Scientist: The target is a DUF3846 domain-containing protein from Eubacteriales.

Target sequence: MKKETTIKVLMVEPGEHPKEVTLDNNLDALQKAVSIGCEDQGLIEIIGLEDGICLLCNEEGKLLQLEGNRRVGDDIITGVFYILGEDGDGELTSLPQEAMDRYKERFGEPKRYTQSEIDKAMVMRFFYG

Starting minibinder: MAFLERQLSLLERGEKSFEDAVYYFKIFLEYIRNGLLSREETRYIYRRFKRIVKMFKRLAAAQ

A model of the two together, with the target as the first chain:
Amino acid sequence: MKKETTIKVLMVEPGEHPKEVTLDNNLDALQKAVSIGCEDQGLIEIIGLEDGICLLCNEEGKLLQLEGNRRVGDDIITGVFYILGEDGDGELTSLPQEAMDRYKERFGEPKRYTQSEIDKAMVMRFFYG
Amino acid sequence: MAFLERQLSLLERGEKSFEDAVYYFKIFLEYIRNGLLSREETRYIYRRFKRIVKMFKRLAAAQ
Repeated sequence: MKKETTIKVLMVEPGEHPKEVTLDNNLDALQKAVSIGCEDQGLIEIIGLEDGICLLCNEEGKLLQLEGNRRVGDDIITGVFYILGEDGDGELTSLPQEAMDRYKERFGEPKRYTQSEIDKAMVMRFFYG
Repeated sequence: MAFLERQLSLLERGEKSFEDAVYYFKIFLEYIRNGLLSREETRYIYRRFKRIVKMFKRLAAAQ
């Protein structure tokens, strides 16, 4: 599969409704995209959600005390994250429109989390995930 | 910091349990939330815990 140079993805910010955005599909651009509101550019983390679909976030979001955003499974993602596609070769791709619509609905309402809730989720993911 | 460093060393040598690792990780989180660690110290300790968890998972898979 040939790598897309730009990708259309779903952006989910803490306290905001999700929106469609376009990102350059290279490491530096992805690192900048997950580092909004951070003093330093962070490293990316990619979490598989379902076949062909994944989540992009800041690897150190909870350590940097980024704002709690949304619960995903047993984890609470902190800071901005993106929903995007992934092909059979492991390359990141645009999010198919049907998934775009599904995840917009799923993450439609912003939520708030206490630090205790975030810490508990972090322990569960770190040791038992 | 000296306390966590000692506990990490013991965990890395296999002298403490997986449950001990969970306990000390919770203390690490309390240190972060109370502003007792610099960002550099936080990253350093976090990375050591990641290696320790990886070690325990490898040991469990070998049994």

Colleague: All structures and effects here are computed, by comparing predicted interfaces, rather than measured.

Scientist: What does F18Y/A21F do, in the binder's second helix?

Colleague: It is predicted to weaken binding greatly. In the starting design, F18 rests against the target's F127 and Y128, and A21 just grazes F127. The variant cannot be placed reliably on the target. The added hydroxyl or the new ring may crowd these aromatics, but their effects cannot be separated.

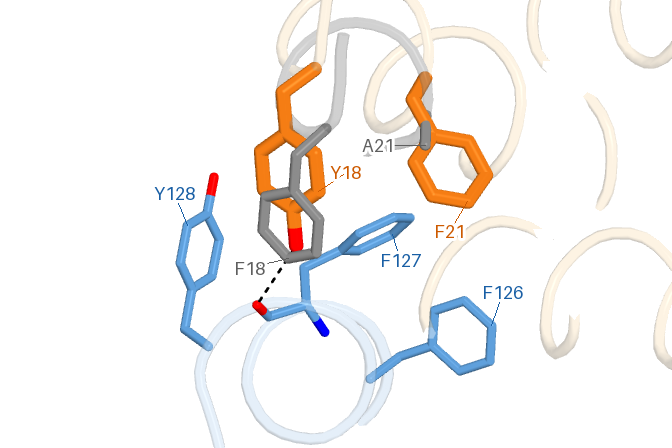
Close-up of F18Y/A21F by target F126, F127 and Y128, with old side chains gray, new ones orange and target residues blue. Throughout, dashed lines are the polar contacts of just the one model drawn; only those that persist from model to model count as bonds in the text.

Scientist: And L29Q, farther along that helix?

Colleague: The predicted effect is positive. Leucine lies against the target's D119 and M122. Glutamine keeps the contact with D119 and adds a hydrogen bond to its backbone, so an amide seems to suit this partly polar spot. This design becomes the current lead.

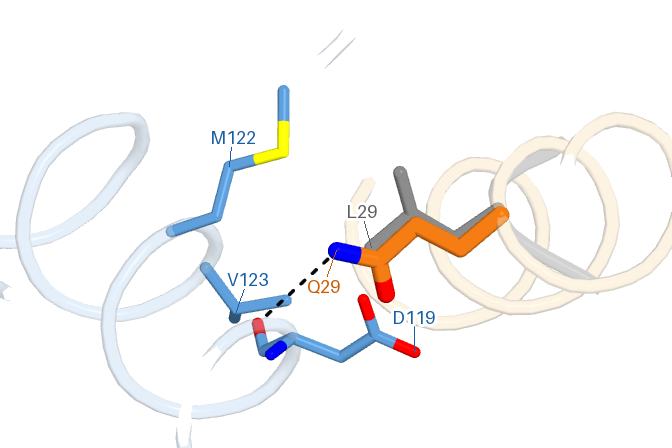
L29Q with target D119, M122 and V123.

Scientist: What happens with F18L/Q29L on that lead?

Colleague: That gives a predicted loss. Leucine at 29 gives up the hydrogen bond, and leucine at 18 reaches target F127 but not Y128. Elsewhere, binder I32 gains a backbone hydrogen bond to target Q65, while binder Y46 loses target M122. Undoing L29Q probably contributes, leaving the share of F18L unclear.

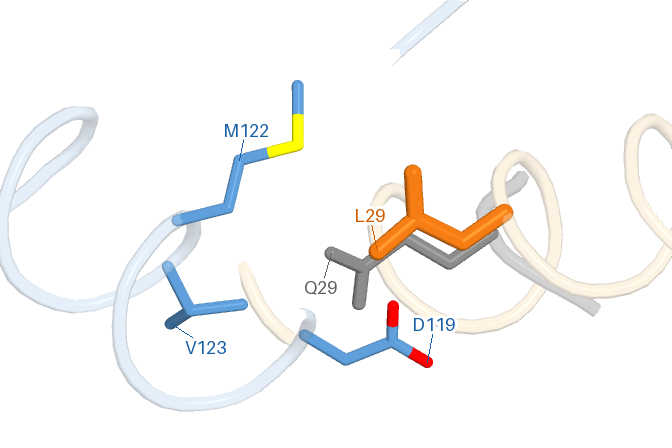
Q29L beside target D119, M122 and V123.

Scientist: How about I32N/R33E, also in the second helix?

Colleague: Predicted binding is about the same. I32 contacts the target's Q65, whereas asparagine hydrogen-bonds to the backbone of target L63 and, through its own backbone, to Q65. Glutamate at 33 hydrogen-bonds to target Q115, but replaces arginine's salt bridge to target D119 with a like charge. The new bonds may offset that repulsion. Neither substitution is kept.

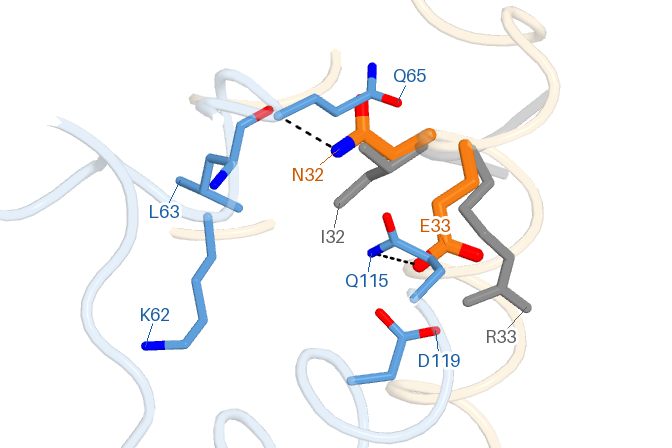
I32N/R33E with target K62, L63, Q65, Q115 and D119.

Scientist: And R33E paired with K57M, in the third helix?

Colleague: This pair is predicted to destabilize the complex. E33 again puts a negative charge near target D119, this time touching Q115 without a hydrogen bond. K57 only skims target F126, F127 and G129, and methionine skims just F127. The uncompensated charge reversal is a plausible cause, though K57M may contribute. The lead still carries only L29Q.

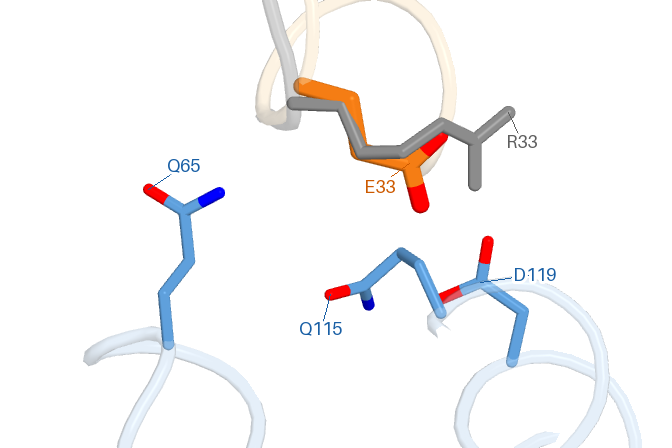
R33E near target Q65, Q115 and D119.

Scientist: What comes of I32L/R39M?

Colleague: It is predicted to strengthen binding. Leucine at 32 keeps the contact with target Q65, adds a backbone hydrogen bond to it and reaches target L63. Binder R39, in the third helix, forms salt bridges with the target's E39 and D40 and touches its L64. Methionine gives up those bridges and settles against both L63 and L64. Covering these leucines may be worth more than the ion pairs, since charged groups are costly to pull out of water. Both substitutions join the current lead and share the credit.

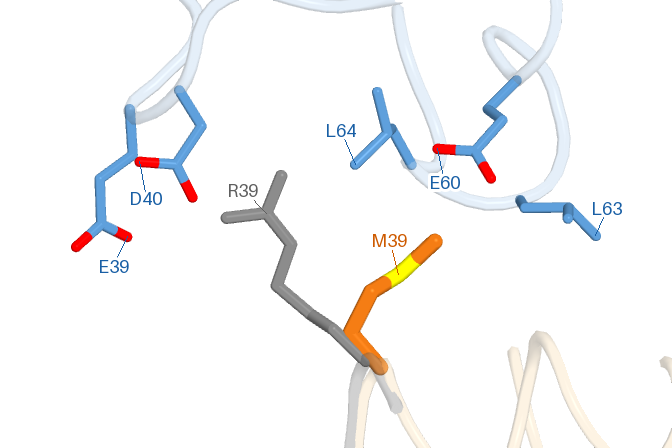
R39M with target E39, D40, E60, L63 and L64.

Scientist: What is the effect of F25S, in the second helix?

Colleague: A large predicted loss. The F25 ring nestles among the target's M122, V123, F126 and F127, a hydrophobic patch on a helix. With serine, no dependable binding arrangement emerges. Such a small polar side chain presumably leaves the patch uncovered.

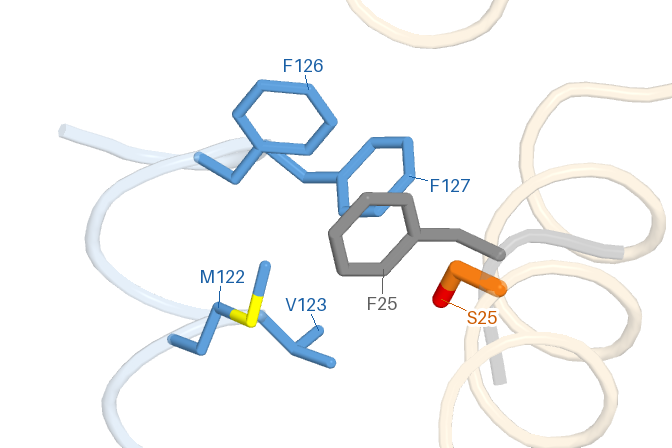
F25S and target M122, V123, F126 and F127.

Scientist: Where does Y23R/V53R take us?

Colleague: To a predicted gain. Position 23 has no lasting contact with the target as either residue. In the third helix, V53 touches target F126 and F127. Arginine loses F127, but lies along F126 and hydrogen-bonds to its backbone. Binder Q29 also picks up target M122. The contacts point toward V53R, whose long chain offers both a nonpolar surface and a polar tip, but an indirect effect of Y23R remains possible. The current lead takes both.

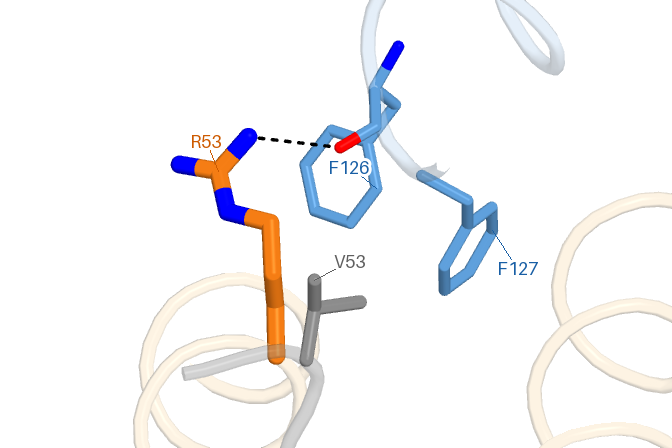
V53R beside target F126 and F127.

Scientist: What about K50Y, a turn earlier in the third helix?

Colleague: The predicted effect is strongly negative. Lysine and tyrosine both touch target F126, and the only contact lost is between binder Q29 and target M122. That does little to explain so large a change. K50 stays.

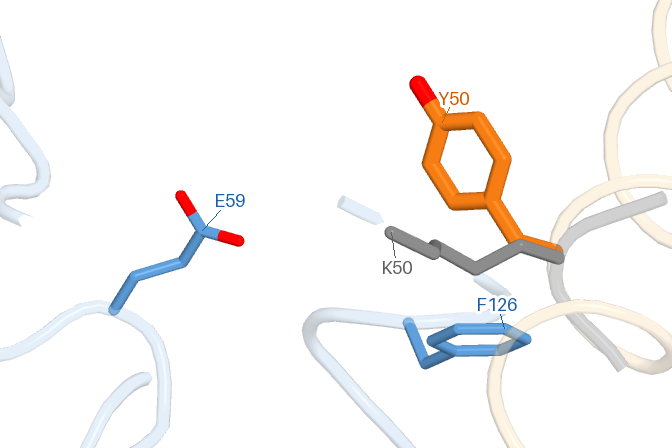
K50Y with target E59 and F126.

Scientist: How does F18M/Y46I fare?

Colleague: It is predicted to destabilize the complex severely. Methionine keeps F18's contacts with target F127 and Y128. In the third helix, Y46 spans target L63, M122 and F126, while the shorter isoleucine reaches only L63. Binder Q29 loses M122 too. Position 46 looks the likelier cause, although this pair cannot establish that.

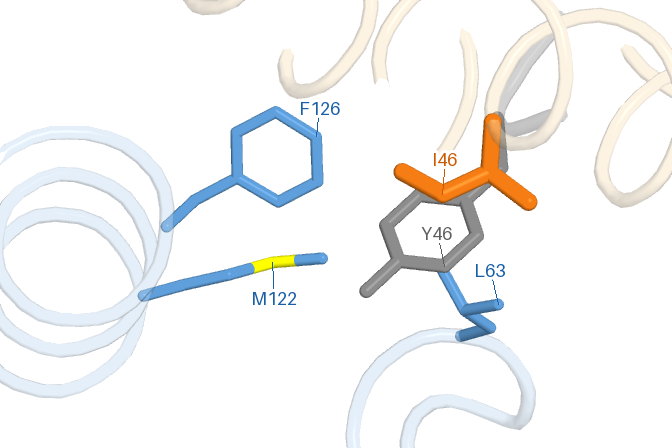
Y46I with target L63, M122 and F126.

Scientist: And K26R, back in the second helix?

Colleague: Predicted binding hardly moves. Both side chains lean on the target's V123, probably through their nonpolar stems, and arginine adds no new interaction. The lead keeps lysine.

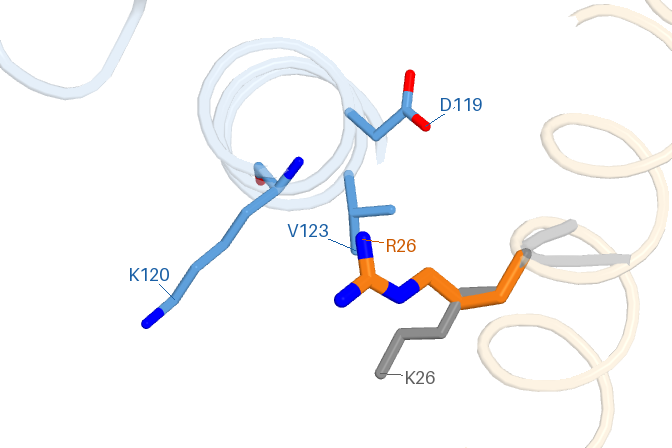
K26R near target D119, K120 and V123.

Scientist: What does L32Y/F49L do?

Colleague: Its predicted effect is neutral. Tyrosine at 32 preserves the contacts with target L63 and Q65, including the backbone hydrogen bond. Leucine at 49 still meets target F126, though binder Y46 loses target M122. Both positions seem to accept another sizeable hydrophobic residue, at least in combination. Neither substitution is carried forward.

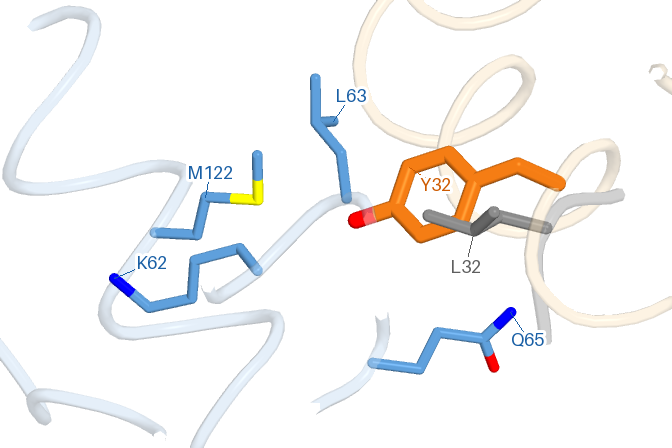
L32Y with target K62, L63, Q65 and M122.

Scientist: And the adjacent pair F49K/K50R?

Colleague: Binding is predicted to weaken sharply. In the current lead, F49 and K50 both sit against the target's F126, but the variant's placement is too uncertain to read contacts from. A charge at 49 may suit that ring poorly, where leucine appears acceptable. K50R could also matter, given the predicted sensitivity to K50Y.

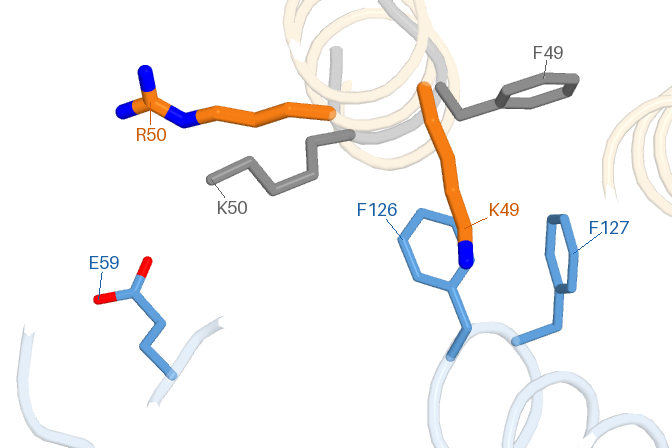
F49K/K50R laid onto the earlier design's pose, with target E59, F126 and F127.

Scientist: What about Y46Q by itself?

Colleague: It brings a large predicted loss. Like isoleucine, glutamine keeps target L63 but loses M122 and F126. This single substitution shows that position 46 matters in its own right, probably because the broad ring joins the target's leucine patch to its aromatic one. Reaching F126 may count most, since Y46 loses M122 in the L32Y/F49L design without apparent cost.

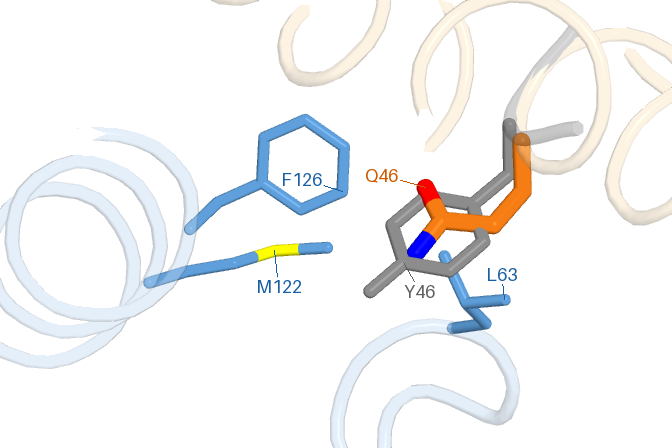
Y46Q with target L63, M122 and F126.

Scientist: How does F18L/F25V compare with the current lead?

Colleague: The predicted effect is heavily negative. L18 again misses target Y128, and valine at 25 keeps only F127, giving up M122, V123 and F126. Binder K26 also loses V123. New contacts, binder V22 with target V123 and a salt bridge from binder K50 to target E59, do not compensate. Together with F25S, this suggests that position 25 needs bulk as well as hydrophobicity, though F18L may share the blame.

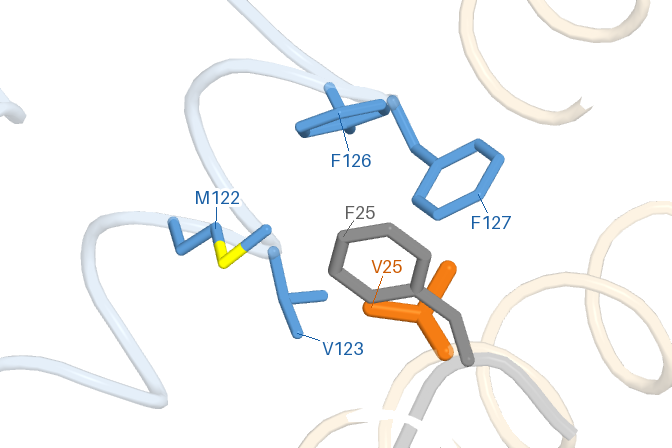
F25V among target M122, V123, F126 and F127.

Scientist: And T42R, in the third helix?

Colleague: There is essentially no predicted change. Arginine retains threonine's contact with target L63 and adds a hydrogen bond to its backbone. However, binder L32 no longer nestles against target L63 and Q65, and binder Y46 loses target M122. The new bond may be paid for by displaced neighbors, and threonine stays.

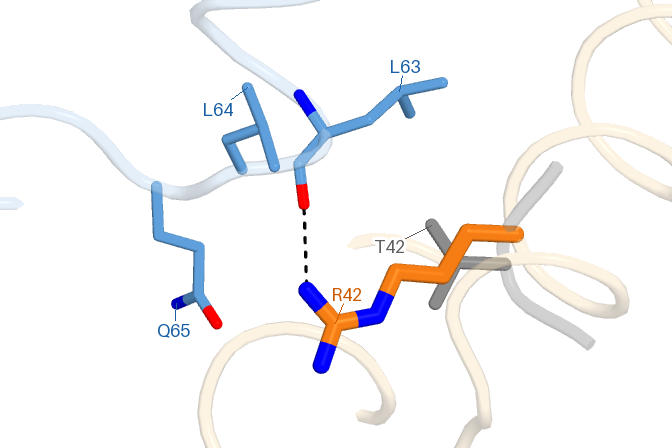
T42R beside target L63, L64 and Q65.

Scientist: Which design is best overall?

Colleague: The one carrying Y23R/L29Q/I32L/R39M/V53R. It is predicted to bind far more strongly than the starting design, with a confidently modelled interface.

Final sequence: MAFLERQLSLLERGEKSFEDAVRYFKIFQEYLRNGLLSMEETRYIYRRFKRIRKMFKRLAAAQ

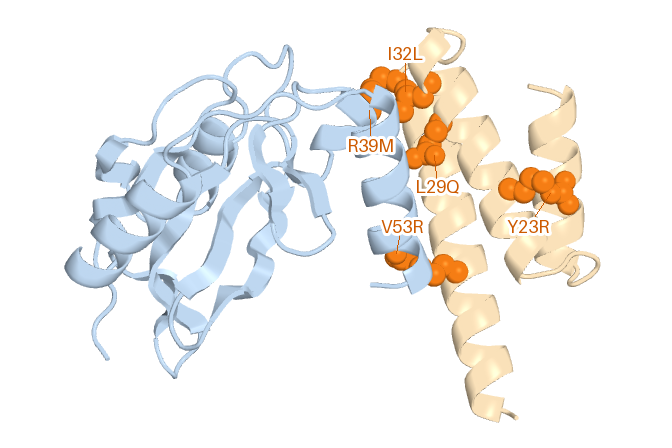
The whole final complex, with the target pale blue, the binder pale orange and side chains that differ from the start as orange spheres.

Scientist: So what does this target want from a binder?

Colleague: The predictions favor broad hydrophobic coverage of its M122, V123, F126 and F127, continuing onto L63 and L64. Large aromatics at binder positions 25 and 46 have the clearest support. F18 covers the target's F127 and Y128, though it is never changed alone. Position 49 appears to want a hydrophobic side chain, and 50 is best left as lysine.

Around that core, the predictions favor L32 and M39 together over the target's leucines, and polar side chains that reach its backbone: Q29 at D119 and, less certainly, R53 at F126. Binder R33 supplies a complementary charge for target D119, while positions 26, 32 and 42 allow some variation.

They disfavor smaller side chains at 25 or 46, tyrosine at 50, and the pairs F18Y/A21F and F49K/K50R. An uncompensated negative charge near D119 also looks risky, and an extra hydrogen bond may bring no predicted gain if it displaces existing contacts.